Engineer: An arginine rises from a leucine-rich helix on our target, an EscE/YscE/SsaE family type III secretion system needle protein co-chaperone from Burkholderiales.

The target sequence is MPFKELNAQMQLVDELIPIRDKLQSLLMTNPVLNDQRYRASKVNLEKAMHSIISAADAIGYTPRQDE

Our starting minibinder, 87 residues long, is SAEEAIREVIDILERVRSLIELALEYASGEQRRYYERTKKAIEEKLKELRAGGDIDYEKLVEFLMNLLDFIDEFIEDPRERIKELMS

Folding the sequences together gives this model.
């Protein structure tokens, strides 16, 4: 890779860093987006718990139903 | 407000797209295809957001988190190439 092109890439990186920080801040602190981020994580956690329960049931280990 | 959040998302997407367009001037091979796919995904999301219909915020957040991952990879790649050249 020529040094000229790599230097251009690094200039783009320098411009992208503040945009990245703004996006992260928006996702973490904006109440509309942060609420939906939480809900998406909750759905994924519930799916993971279901997979664990199903695996445990397949090997004969069954947690209490209402836990 | 929801309208303010969406305007900020649109601004971010436009800025990332513009930077990807510049990166495409020197990208090649699989990296170029990855940047092109990402640019296309951003353009499609912008079209959805600008159309003013109901927004699926759960899917929007998922898209934005994936975009954050892309940006982190973009930042890291040339830093690793510089380290390799300087070693």
């Amino acid at each position: 890779m020529p040094f000229k092109e790599l230097n251009a890439q690094m200039q783009l990186v320098d411009e992208l860093i503040p945009i990245r920080d703004k996006l992260q801040s928006l996702l973490m602190t904006n109440p509309v987006l942060n609420d939906q981020r939480y809900r998406a994580s909750k759905v994924n956690l519930e799916k993971a718990m279901h997979s664990i329960i199903s695996a445990a049931d397949a090997i004969g280990y069954t947690p209490r139903q209402d836990e | 407000s929801a309208e303010e959040a969406i305007r900020e998302v649109i601004d971010i997407l436009e800025r990332v797209r513009s930077l990807i367009e510049l990166a495409l001037e020197y990208a090649s091979g699989e990296q170029r295809r990855y940047y092109e796919r990402t640019k296309k995904a951003i353009e499609e999301k912008l079209k959805e957001l600008r159309a003013g219909g109901d927004i699926d915020y759960e899917k929007l957040v998922e898209f934005l988190m994936n975009l954050l991952d892309f940006i982190d990879e973009f930042i890291e790649d040339p830093r690793e190439r510089i380290k390799e050249l300087m070693s």

How do they meet?

Analyst: All structures and binding effects here come from a prediction model, not from laboratory measurement. That arginine, target R20, forms a salt bridge with binder D72, and the binder's first and third helices lie along the surrounding hydrophobic surface.

Engineer: What does L to S at position 68 of the binder do?

Analyst: L68, on the third helix, rests against target R20, L23 and Q24. The mutation is predicted to weaken binding, so the starting design remains the current lead. Serine hydrogen-bonds to Q24 but gives up the packing, probably because it is too short.

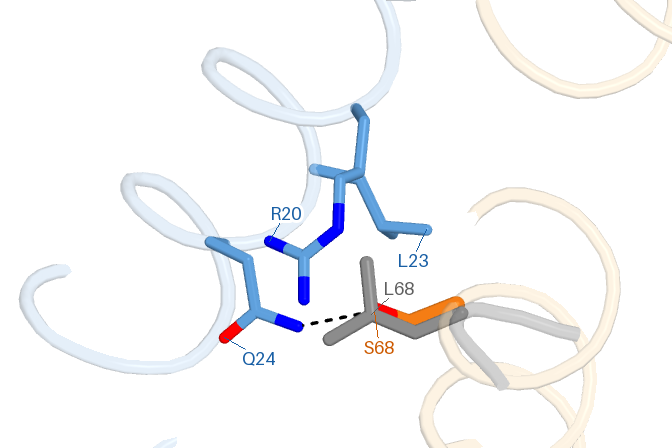
L to S at position 68 beside target R20, L23 and Q24, with the old side chain gray, the new one orange and target residues blue. In every panel, a dashed line is a polar contact in that particular model; the text counts only contacts that most of the models share.

Engineer: And E to Q at position 8?

Analyst: E8, on the first helix, touches target L26. Predicted binding is essentially unchanged, and the mutation is left behind. Glutamine keeps that contact, suggesting the charge matters little.

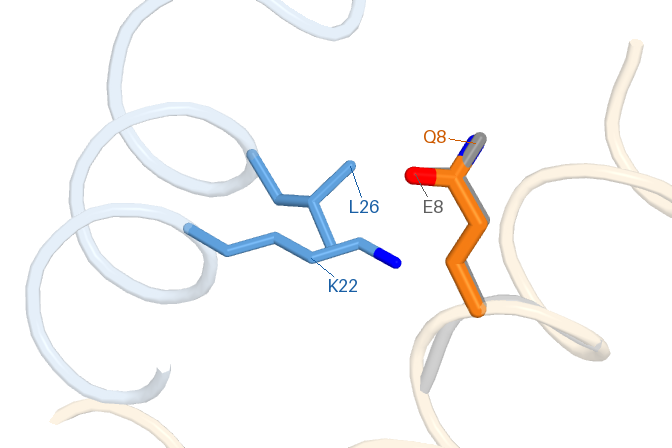
E to Q at position 8 near target K22 and L26, with the old binder overlaid on the new pose.

Engineer: What about E to K at position 21 with F to L at position 74?

Analyst: Binder E21 has no consistent target contact, while F74, on the third helix, meets target L12, V13 and L16. This design is a better predicted binder and becomes the current lead. K21 also lacks a steady partner, and L74 keeps only L16. Neighboring contacts rearrange, with binder L19 gaining target L12 and binder I75 trading target V13 for L16. The smaller side chain may let the helices settle differently, but neither mutation can be credited alone.

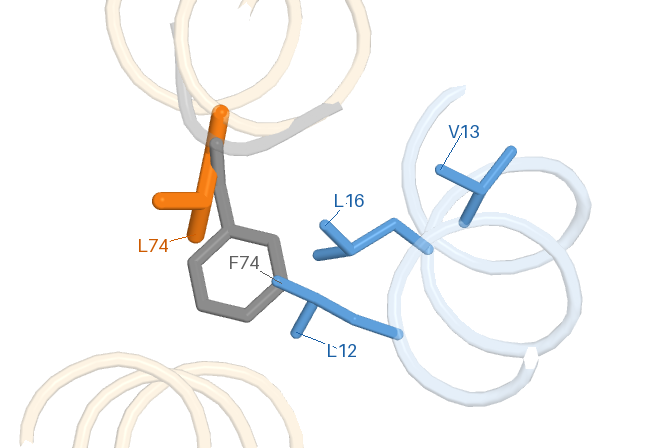
F to L at position 74 beside target L12, V13 and L16.

Engineer: How does I to L at position 75 fare?

Analyst: I75 lies against target L16, I17 and R20. The mutation is predicted to strengthen binding and joins the current lead. Leucine exchanges R20 for target V13, while binder L22 gains target A8 and Q11. Its shape may suit this nonpolar patch.

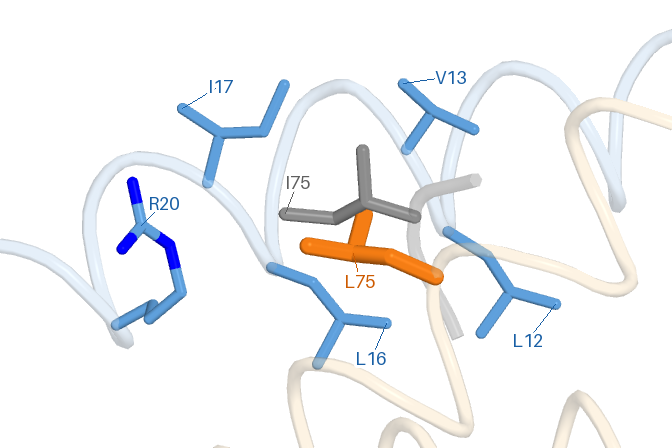
I to L at position 75 among target L12, V13, L16, I17 and R20.

Engineer: And I to V at position 12?

Analyst: Binder I12 touches target K22 and L23. The change is predicted to be harmless but brings no gain, so isoleucine stays. Valine keeps only L23, and a new salt bridge from binder E8 to target K22 may compensate.

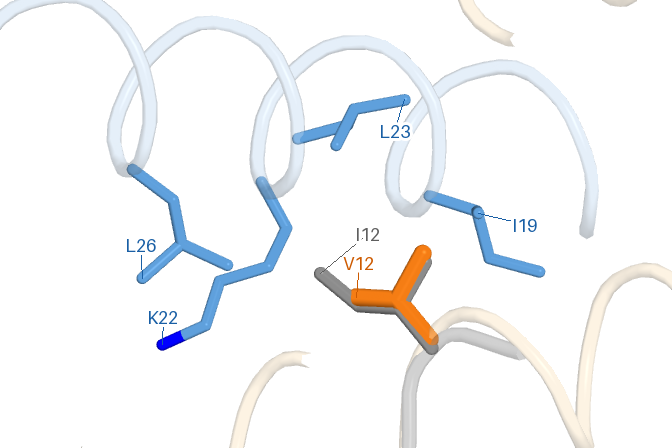
I to V at position 12 near target I19, K22, L23 and L26.

Engineer: What about L to N at position 19 with L to D at position 68?

Analyst: Binder L19 covers target L12, E15 and L16, and binder L68 covers target R20, L23 and Q24. This design is far less likely to bind, by the model, and is dropped. No reliable placement emerges, so its contacts are unknown. Polar groups on both contacting helices probably disrupt hydrophobic packing, though their separate effects are unresolved.

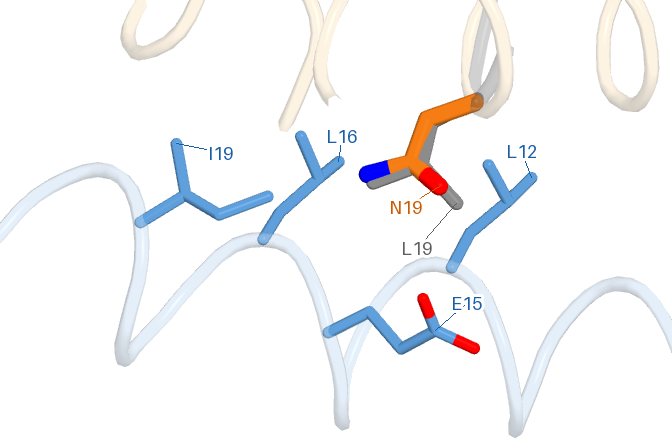
L to N at position 19, overlaid on the earlier pose near target L12, E15, L16 and I19.

Engineer: What does P to A at position 78 do?

Analyst: P78 sits in the third helix against target Q9, L12 and V13. The design is expected to be a stronger binder and becomes the current lead. Alanine touches only L12, so added contact is no explanation. It may instead steady the helix, since proline cannot donate a backbone hydrogen bond.

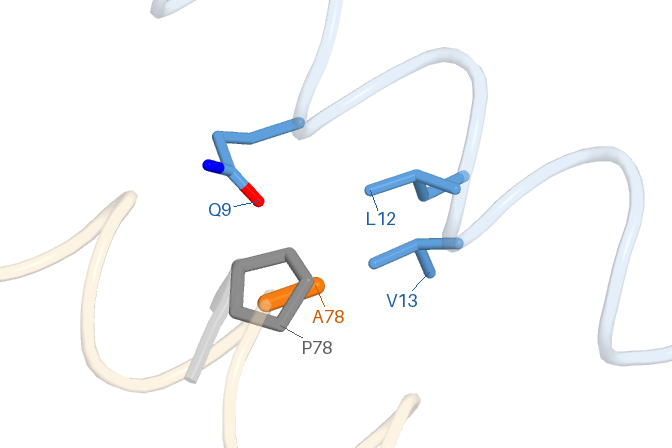
P to A at position 78 beside target Q9, L12 and V13.

Engineer: And A to K at position 2 with I to L at position 82?

Analyst: Binder A2 touches target V32, and binder I82 meets target L6, Q9 and M10. Predicted binding holds level, and neither mutation is kept. K2 still reaches V32, while L82 retains Q9 and M10, which apparently suffices.

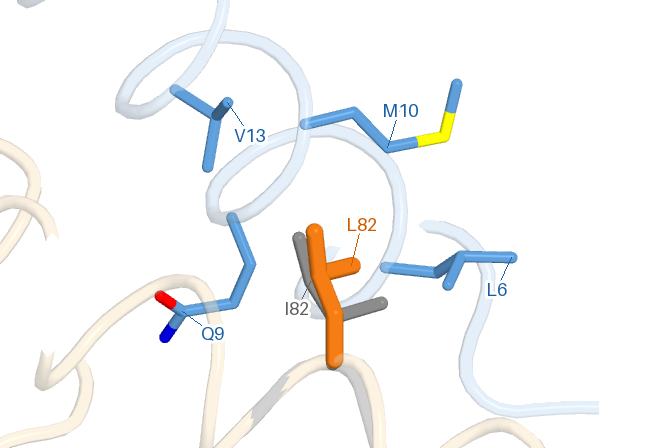
I to L at position 82 near target L6, Q9, M10 and V13.

Engineer: How about L to A at position 85?

Analyst: L85, near the binder's end, leans on target E5 and L6. The design is about as likely to bind, by the model, so the current lead stands. Alanine touches target M1 instead, and binder M86 loses target L6, suggesting this edge packing is dispensable.

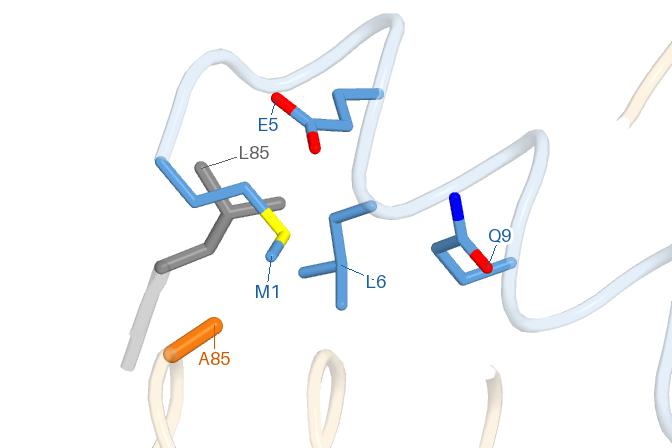
L to A at position 85 near target M1, E5, L6 and Q9.

Engineer: And K to M at position 45?

Analyst: K45, on the binder's second helix, makes no lasting target contact. The mutation is predicted to be neutral and is not adopted. Methionine likewise stays off the interface, which probably explains it.

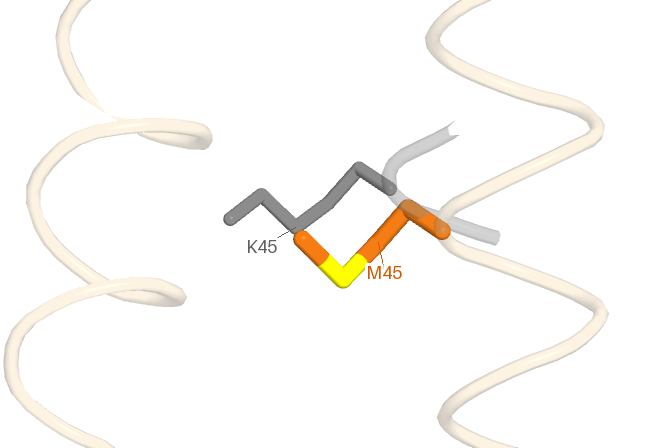
K to M at position 45, with no target residue close enough to show.

Engineer: What about Y to F at position 26 with L to I at position 75?

Analyst: Binder Y26 rests on target E5 and A8, and L75 on target V13, L16 and I17. This is a comparable predicted binder, so the current lead stays. F26 keeps the same partners, suggesting the hydroxyl is unnecessary, while I75 loses V13.

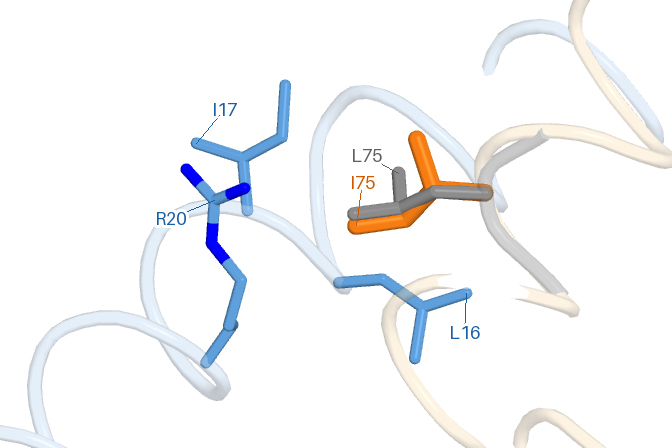
L to I at position 75 near target L16, I17 and R20, with the old binder overlaid on the new pose.

Engineer: And L to I at position 75 alone?

Analyst: L75 again starts against target V13, L16 and I17. The reversal is predicted to be harmless, though leucine stays. Isoleucine holds L16 and I17. Leucine's earlier advantage may therefore depend on the surrounding sequence, and the contacts don't settle it.

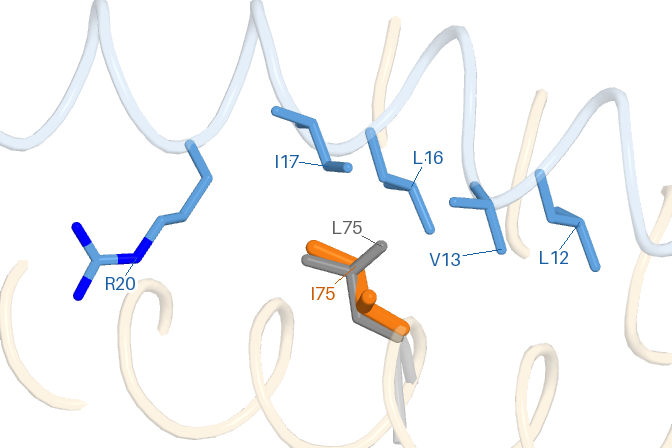
L to I at position 75 among target L12, V13, L16, I17 and R20.

Engineer: What does L to Q at position 68 do?

Analyst: L68 touches target R20, L23 and Q24. Expected binding is about the same, and leucine remains. Glutamine still lies against R20 and L23. Given the serine design and the paired aspartate mutation, reach seems to matter more here than strict hydrophobicity.

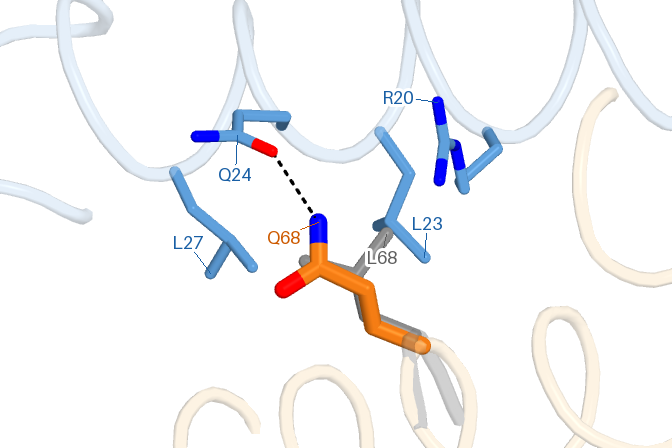
L to Q at position 68 beside target R20, L23, Q24 and L27.

Engineer: And M to K at position 65?

Analyst: Binder M65 touches target L27. The design is neither a better nor a poorer predicted binder and is set aside. Lysine keeps the contact, presumably through its hydrocarbon stem.

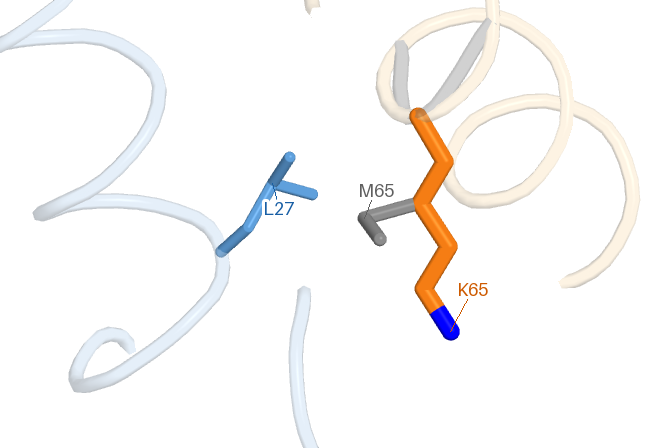
M to K at position 65 beside target L27, with the old binder overlaid on the new pose.

Engineer: How about R to M at position 81?

Analyst: Binder R81 lies against target E5 and Q9, forming a salt bridge with E5. Predicted binding is similar, so arginine stays. Methionine touches both without the bridge, implying that the charge pair adds little.

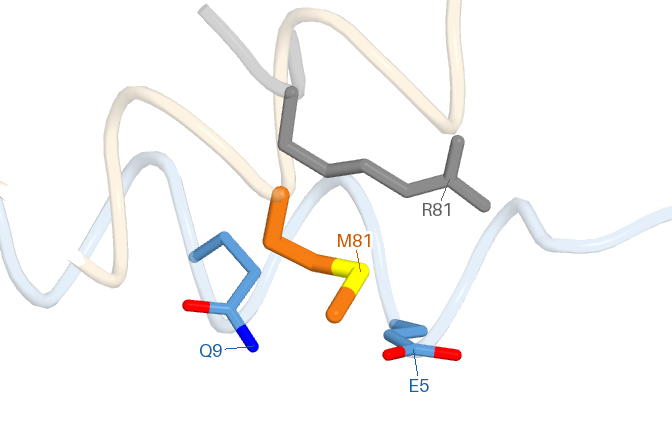
R to M at position 81 beside target E5 and Q9.

Engineer: And L to K at position 19 with L to M at position 75?

Analyst: Binder L19 meets target L12, E15 and L16, and L75 meets target V13, L16 and I17. The design is expected to be a much weaker binder and is dropped. The binder shifts: K19 forms a salt bridge with E15 but loses L12, M75 keeps only V13, and binder L22 leaves target A8, Q11 and L12. New hydrogen bonds to target E5 and Q9 apparently cannot replace that packing. Both large predicted losses involve position 19, but neither isolates it.

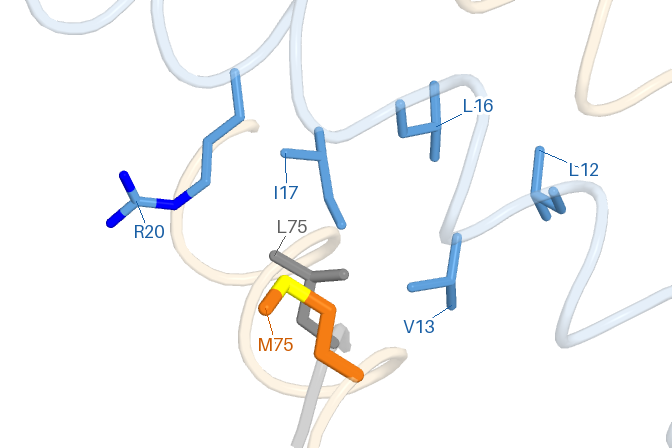
L to M at position 75 among target L12, V13, L16, I17 and R20.

Engineer: Which design comes out best?

Analyst: The one carrying E to K at position 21, F to L at position 74, I to L at position 75 and P to A at position 78. It is a far better predicted binder than the start, with a confidently modelled interface.

Its sequence is SAEEAIREVIDILERVRSLIKLALEYASGEQRRYYERTKKAIEEKLKELRAGGDIDYEKLVEFLMNLLDFIDELLEDARERIKELMS

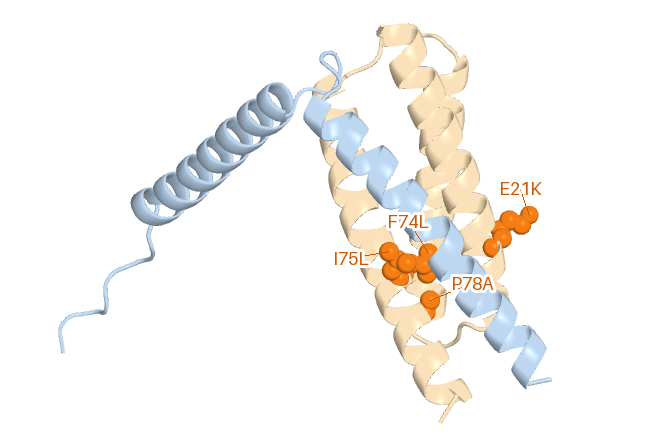
The final complex, with the target pale blue, the binder pale orange and side chains that differ from the start as orange spheres.

Engineer: So what does this target want from a binder?

Analyst: The predictions favor aliphatic side chains over target L12, V13, L16 and I17, supplied by binder L19, L22, I71, L74 and leucine or isoleucine at 75. They favor alanine over proline at binder position 78, and a side chain at 68 long enough to lie against target R20 and L23. Binder D11 and D72 pair with target K22 and R20, though their value is untested, while binder positions 8, 65, 81 and 85 tolerate the substitutions tried. The predictions argue against short polar residues at 68 and, less certainly, polar or charged ones at 19, where a new hydrogen bond or salt bridge seems a poor exchange for lost packing.